The starting design is an 85-residue minibinder set against a largely helical face of a bacterial NifU-like protein.

Target sequence: MKEDRDITLEILRKLFAATGTNYSERLIDYGTSLDNARPLEKHDGYGKLTDTDCGDVVEVWLRLRDGRIEEATFQTTGCLPTHASVAAAVALAKGRTLRECLRITQSAIIEELGGMPGPDRHCALHAARALRRALRSCVTGRKAKAG

Starting design: MKKFDLEYLREAFEEYKKGRLSKKEFSKILEKYAKEAEKLSDFEYIIYYSARQAGFDALGEEGGKISFEEGIEELEEYFKEAEEK

Here is the predicted structure of the unmutated complex.
Amino acid sequence: MKEDRDITLEILRKLFAATGTNYSERLIDYGTSLDNARPLEKHDGYGKLTDTDCGDVVEVWLRLRDGRIEEATFQTTGCLPTHASVAAAVALAKGRTLRECLRITQSAIIEELGGMPGPDRHCALHAARALRRALRSCVTGRKAKAG
Amino acid sequence: MKKFDLEYLREAFEEYKKGRLSKKEFSKILEKYAKEAEKLSDFEYIIYYSARQAGFDALGEEGGKISFEEGIEELEEYFKEAEEK
Repeated sequence: MKEDRDITLEILRKLFAATGTNYSERLIDYGTSLDNARPLEKHDGYGKLTDTDCGDVVEVWLRLRDGRIEEATFQTTGCLPTHASVAAAVALAKGRTLRECLRITQSAIIEELGGMPGPDRHCALHAARALRRALRSCVTGRKAKAG
Repeated sequence: MKKFDLEYLREAFEEYKKGRLSKKEFSKILEKYAKEAEKLSDFEYIIYYSARQAGFDALGEEGGKISFEEGIEELEEYFKEAEEK
């Protein structure tokens, strides 16, 4: 499992280098991680964003305990940079209050990923927006709001 | 939404969309528009600062795109719901 991931990362790095794409190690690590990549049956907030250009979907689930994010999970149909972006967003959200999570902006996600190529930076924006929709869902009680 | 002034922010969005505010002027409004966080409920805080962030996202600095109309519509629904209570 851990050895298989190391081999996968090495292969992906070589593939990206061959295409001229310079993804950071942190971006690749988040983008290939399955941590938190699941729905959350019992949740307090849900956010969904659908990219109108490519049809990619980003979903975020949040569960609160004592005013803080106890669990944050996601699913996405997007490629490596989208997966990395939302994985980073939910990782940053864990343990924070709802108010603190508003600081998880596009720029904060890009910084957590160690930078992103210009063409992929919109993926971080999609992740930030999906998270904000989930935060909004937590305070309004509306869980069915889809993009 | 007592003392929460979404109307000022909504008007600024509309003037920018109409071309009556420059990008620089609108950005300045967003930067200076602050509320005392400890006096807001979580509902008010999330709504207000999400609206402010939607404004910054609409300026498009990081290669992303956002529709002003999508952000405005979400805020208007929240604003209407709060007023009708």

The binder's third helix lays Phe43, Tyr45 and Ile46 over a nonpolar target patch that includes Leu98, Leu102, Leu135 and Val139. Around it, acidic binder side chains pair with target arginines. All structures and outcomes here come from computation, and none from measurement. The starting design is the first lead.

## Candidate 1

What does Ala37Gln/Glu62Arg/Lys65Leu/Glu70Lys do? Ala37 makes a backbone hydrogen bond to target Arg99, and Glu62 meets Gln106 and Arg121. Lys65 and Glu70 graze target Leu125 and Arg129, respectively.

Result: The set is predicted to be harmful. The pose shifts, Arg62 finds no steady partner, and binder Ile66 leaves target Arg129. Two acid-to-base reversals probably suit this arginine-rich surface poorly.

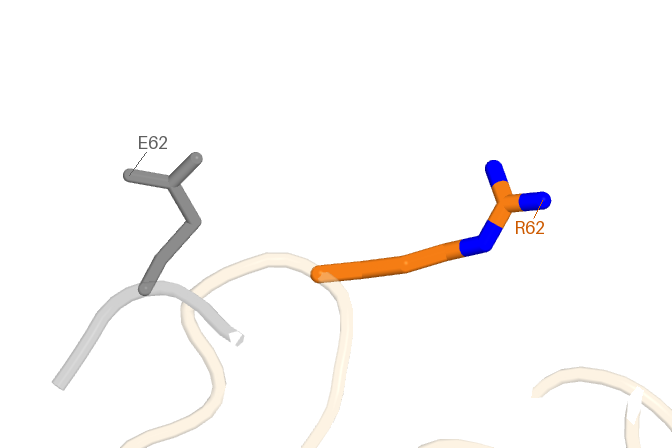
Glu62Arg, with the old binder overlaid on the new pose and no target residue near enough to draw; close-ups show old side chains gray, new ones orange and target residues blue. In every panel, a dashed line is a polar contact in that particular model; the text goes by what most predictions agree on, which may be fewer bonds.

## Candidate 2

How does Asp42Arg/Ile46Phe/Ser50Ala/Tyr78Leu fare? Asp42 pairs with target Arg99, Ile46 sits in the nonpolar patch, Ser50 brushes Leu102 and Arg132, and Tyr78 rests on Arg136.

Result: It is predicted to be very harmful, leaving no reliable pose. Charge repulsion at 42 and crowding at 46 are both plausible.

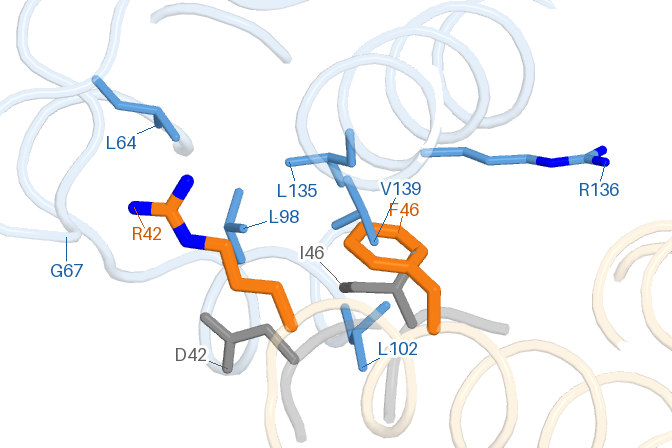
Ile46Phe and Asp42Arg with target residues including Leu98, Leu102, Leu135 and Val139.

## Candidate 3

What follows from Phe43Val/Lys85Arg? Phe43 covers target Val139 and Thr140, while Lys85 has no steady partner.

Result: The pair is predicted to be severely harmful, and the binder's placement becomes uncertain. This particular design may depend on the ring's coverage.

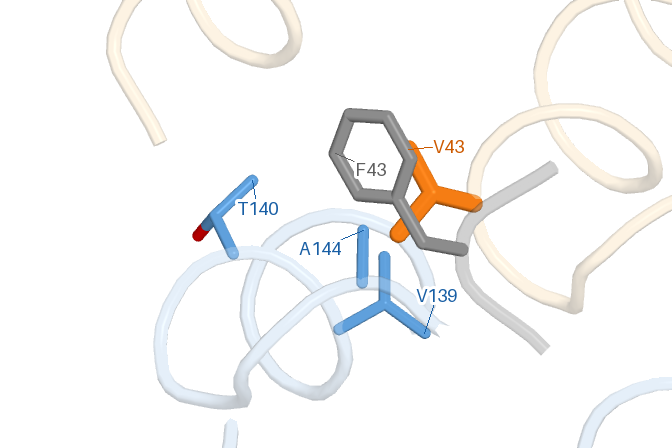
Phe43Val beside target Val139, Thr140 and Ala144.

## Candidate 4

What about Ile46Thr/Glu74Thr/Glu81Pro? Ile46 contacts the nonpolar patch, and the fourth-helix glutamates pair with target Arg133 and Arg142.

Result: These replacements are predicted to be very harmful, with no dependable pose. Added polarity in the patch, lost acids or a helix-straining proline could each contribute.

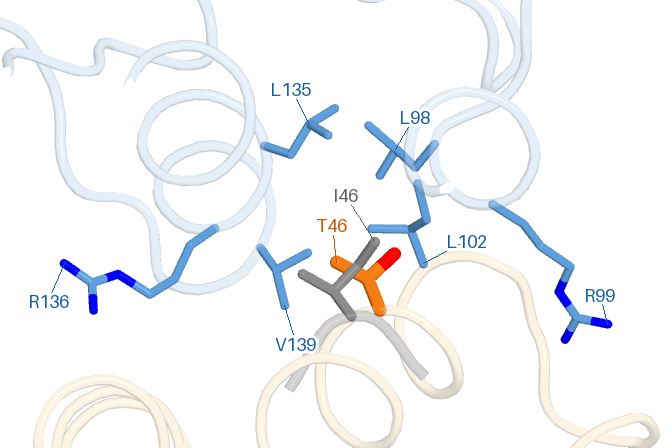
Ile46Thr among target Leu98, Leu102, Leu135 and Val139.

## Candidate 5

How does Ser41Pro/Gln53Asn/Tyr78Glu/Lys85Arg compare? Ser41 makes a backbone hydrogen bond to target Arg99, Gln53 lies against Arg132, and Tyr78 against Arg136. Lys85 is free of steady contact.

Result: The combination is predicted to be strongly helpful and becomes the current lead. In a shifted pose, Glu78 forms a salt bridge with target Arg136, and Asn53 hydrogen-bonds to the Leu102 backbone. Pro41 only skims target Arg99, which gains a backbone hydrogen bond with binder Glu38, while Glu62 loses its Arg121 bridge. The new polar pairings probably help, though none is tested alone.

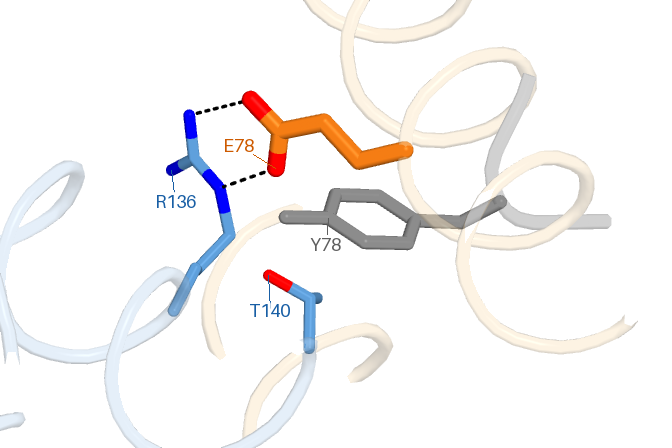
Tyr78Glu beside target Arg136 and Thr140.

## Candidate 6

What comes of Tyr33Phe/Asp42Thr/Gly60Ser? Of the three, only Asp42 steadily contacts the target, through its salt bridge to Arg99.

Result: This trio is predicted to be harmful. Thr42 merely grazes target Arg99, and Ser60 brushes Gln106 and Leu125. Binder Glu38 and Glu62 gain salt bridges, so contacts alone do not explain the decline.

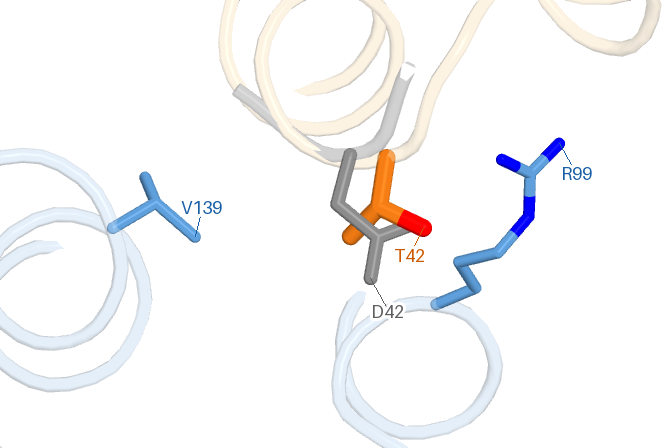
Asp42Thr near target Arg99 and Val139.

## Candidate 7

What is the effect of Asp42Arg/Asp57Glu/Arg85Lys? The aspartates pair with target Arg99 and Arg132, and Arg85 lacks a steady partner.

Result: The effect is predicted to be very harmful, with no trustworthy pose. Arg42 again brings positive charge toward target Arg99, and the longer acid at 57 may also fit poorly.

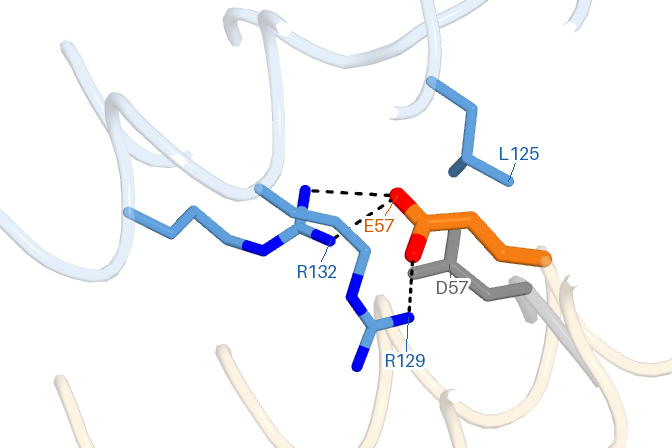
Asp57Glu with target Leu125, Arg129 and Arg132.

## Candidate 8

How does the current lead take Glu38Leu/Pro41Glu/Glu62Gln/Glu78Asp? Glu38 and Pro41 adjoin target Arg99, Glu62 lies against His122 and Leu125, and Glu78 bridges to Arg136.

Result: The change is predicted to be severely harmful, and no convincing pose emerges. Removing two acids and shortening a third may weaken the match to the target's charges.

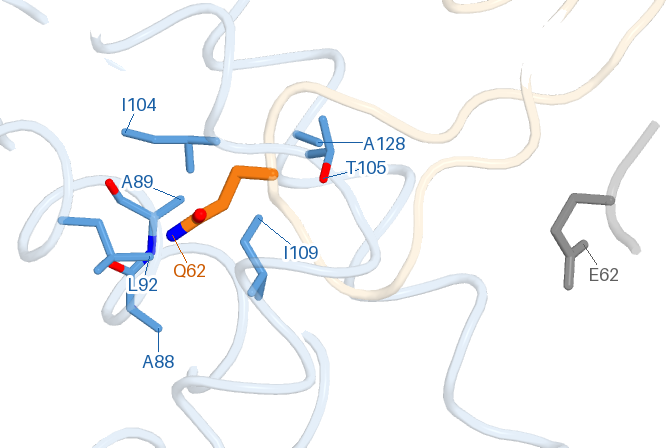
Glu62Gln, with the variant overlaid on the earlier pose, near target residues including Ile104, Thr105 and Ile109.

## Candidate 9

What does Asp42Thr/Gly60Ser do by itself? Asp42 pairs with target Arg99, and Gly60 sits in a loop without steady target contact.

Result: It is predicted to be harmful, so Tyr33Phe is not needed for the decline in candidate 6. Thr42 hydrogen-bonds to target Arg99, Ser60 brushes Gln106 and Leu125, and binder Ile66 leaves Leu125. The loop may prefer glycine's flexibility.

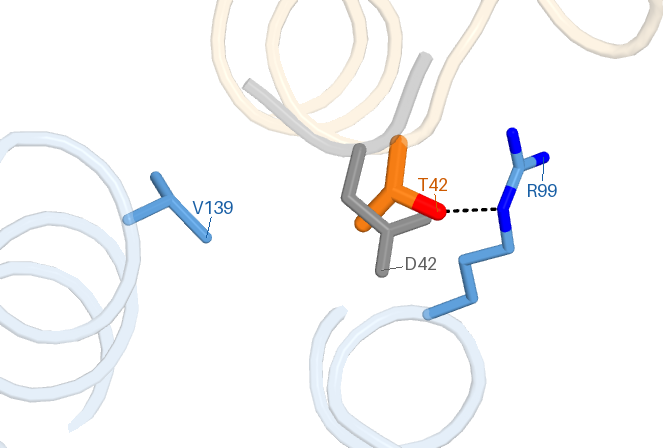
Asp42Thr beside target Arg99 and Val139.

## Candidate 10

Where does Tyr49Arg/Ser50Gln/Glu62Phe/Glu74Ser lead? Tyr49 rests on target Leu102 and Arg103, with Ser50 grazing Leu102 and Arg136. Glu62 meets target His122 and Leu125, and Glu74 bridges Arg133 and Arg136.

Result: Predicted to be very harmful, the set yields no reliable pose. Adding an arginine while deleting two acids probably works against this positive surface.

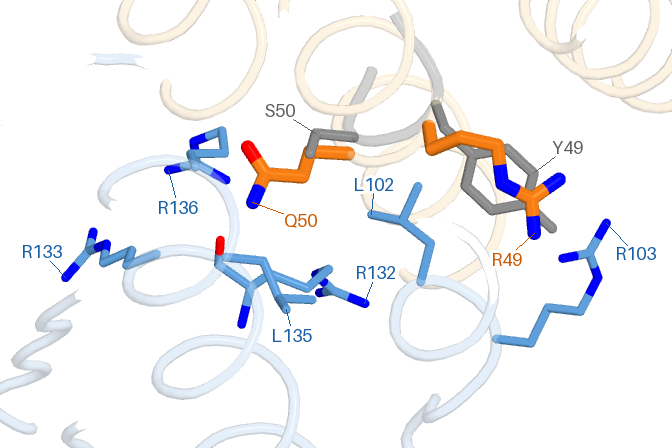
Ser50Gln and Tyr49Arg, overlaid on the earlier pose, near target Leu102, Arg103, Arg132 and Arg136.

## Candidate 11

What happens with Phe43Val/Gly71Ala? Phe43 covers target Val139 and Thr140, while Gly71, in the fourth helix, has no steady partner.

Result: The pair is predicted to be helpful and becomes the current lead. Val43 keeps only target Val139, and Ala71 makes no steady contact but may stabilize its helix. Given candidate 3, valine's suitability at 43 appears to depend on the surrounding design.

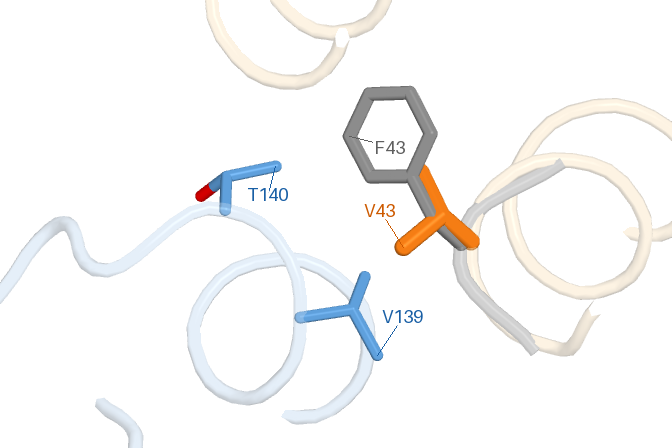
Phe43Val beside target Val139 and Thr140.

## Candidate 12

How does Glu38Asp/Val43Ile/Asp57Asn/Glu77Arg perform? Glu38 makes a backbone hydrogen bond to target Arg99, Val43 touches Val139, Asp57 meets Leu125 and Arg132, and Glu77 grazes Arg142.

Result: It is predicted to be highly harmful, leaving the pose unresolved. Lost negative charge at 57 and a reversal at 77 are plausible causes.

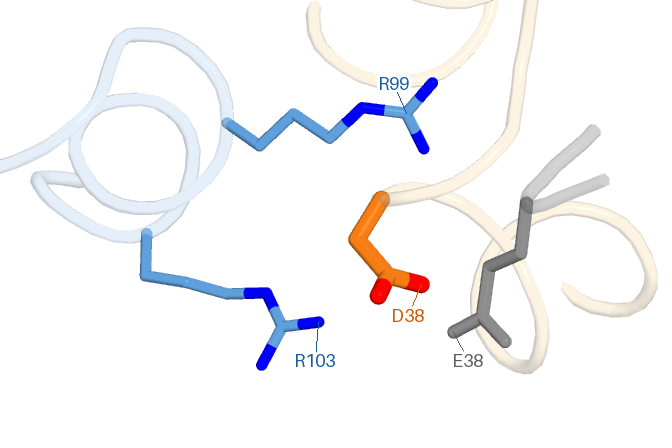
Glu38Asp, overlaid on the earlier pose, near target Arg99 and Arg103.

## Candidate 13

What follows from Ser50Pro/Ile66Met/Glu74Gln? Ser50 brushes target Leu102 and Arg136, Ile66 lies against Arg129, and Glu74 bridges Arg133 and Arg136.

Result: The three are predicted to be very harmful, with no dependable placement. Proline may distort the central binding helix, and glutamine cannot form the salt bridges.

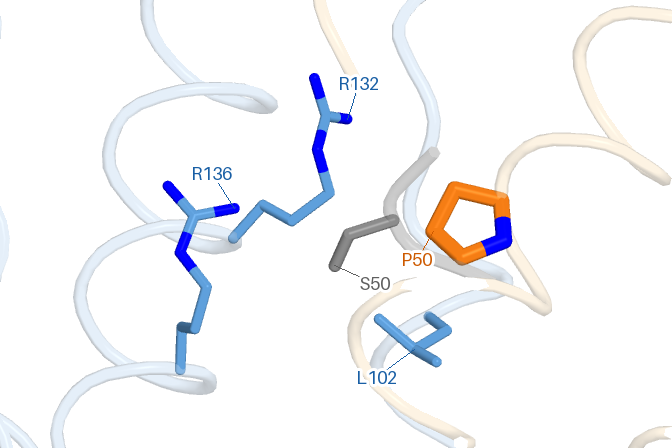
Ser50Pro near target Leu102, Arg132 and Arg136.

## Candidate 14

What does Tyr33Phe/Asp42Thr/Glu83Lys do? Asp42 pairs with target Arg99, while Tyr33 and Glu83 make no steady target contact.

Result: This set is predicted to be helpful and becomes the current lead. Thr42 skims target Arg99 and Val139, binder Tyr45 gains a hydrogen bond to Arg103, and binder Glu62 engages Gln106. The salt bridge at 42 thus seems dispensable here. Gly60Ser becomes the likelier cause of the declines in candidates 6 and 9, although the background also differs.

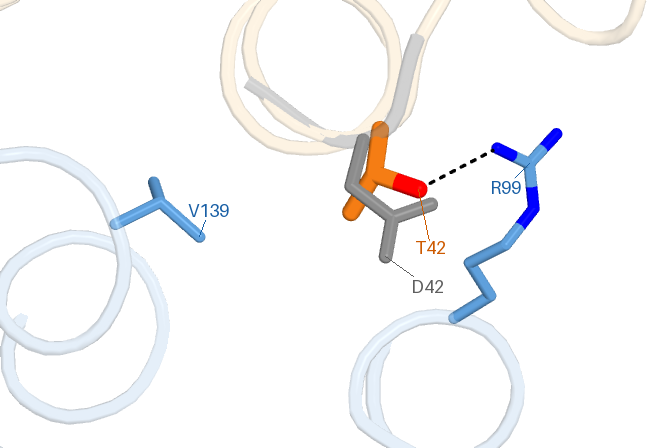
Asp42Thr with target Arg99 and Val139.

## Candidate 15

How does Ile46Leu/Asp57Gln fare? Ile46 contacts target Leu98, Leu102, Arg136 and Val139, while Asp57 lies against Leu125 and pairs with Arg132.

Result: The pair is predicted to be severely harmful, and no reliable pose remains. Either isoleucine's branching or aspartate's charge may matter, or both.

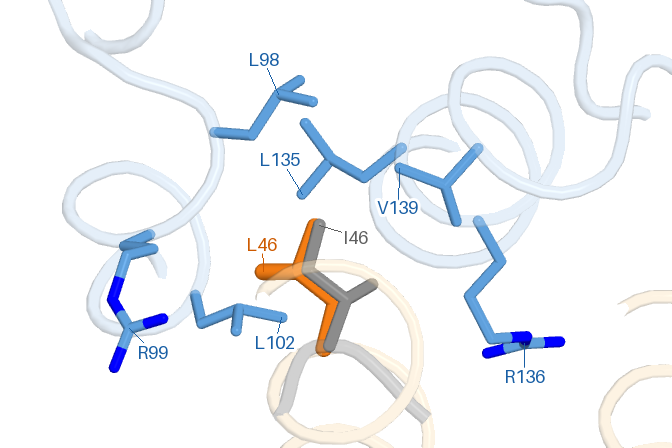
Ile46Leu, overlaid on the earlier pose, among target Leu98, Leu102, Leu135 and Val139.

## Candidate 16

What comes of Lys39Asn/Thr42Glu/Asn53Ser/Glu78Phe? Lys39 has no steady partner, and Thr42 skims target Arg99 and Val139. Asn53 bonds to the target's Leu102 backbone, and Glu78 pairs with Arg136.

Result: The set is predicted to be very harmful. Glu42 settles against target Leu98, and Phe78 spreads over Arg136, Val139 and Thr140. The backbone bond at 53, the salt bridge at 78 and binder Tyr45's hydrogen bond all vanish, and the extra packing apparently cannot compensate.

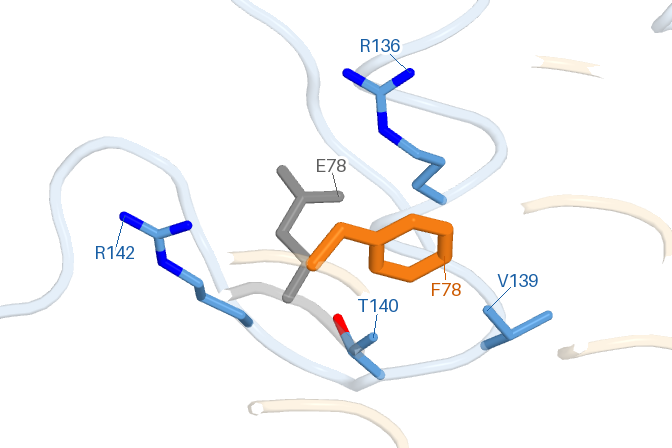
Glu78Phe with target Arg136, Val139, Thr140 and Arg142.

## What the target wants

Candidate 14 is the best design, carrying the replacements of candidates 5 and 11 along with its own. Its predicted interface is confident and far better than the starting one.

Final design: MKKFDLEYLREAFEEYKKGRLSKKEFSKILEKFAKEAEKLPTVEYIIYYSARNAGFDALGEEGGKISFEEAIEELEEEFKEAKER

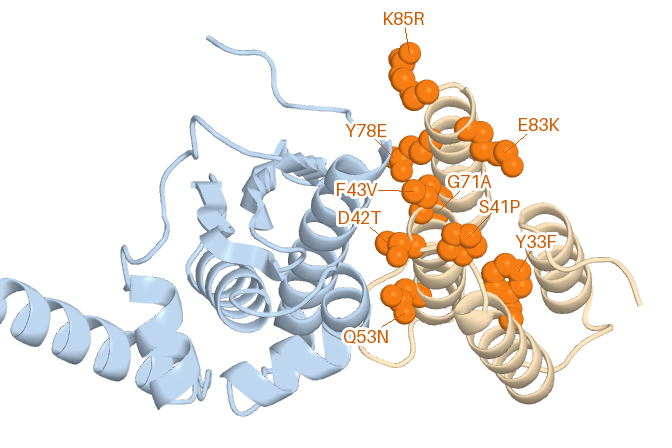
The final complex, with the target pale blue, the binder pale orange and side chains that differ from the start as orange spheres.

The predictions favor a nonpolar center on the binder's third helix. Ile46 fits against target Leu98, Leu102 and Val139, flanked by Val43, Tyr45, Ile47 and Tyr49. Nearby, Asn53 offers a short amide to the target's Leu102 backbone.

Around that center, they favor acids facing target arginines: Glu38 with Arg103, Asp57 with Arg132, Glu62 with Arg121, Glu74 with Arg133 and Arg136, and Glu78 with Arg136. Position 42 can do with a neutral threonine.

They disfavor new positive charges facing the target, prolines within the contacting helices, and probably serine at 60. Every candidate altering Ile46, Asp57 or Glu74 loses its predicted pose. Because replacements always come in groups, these preferences remain inferences from the overall pattern.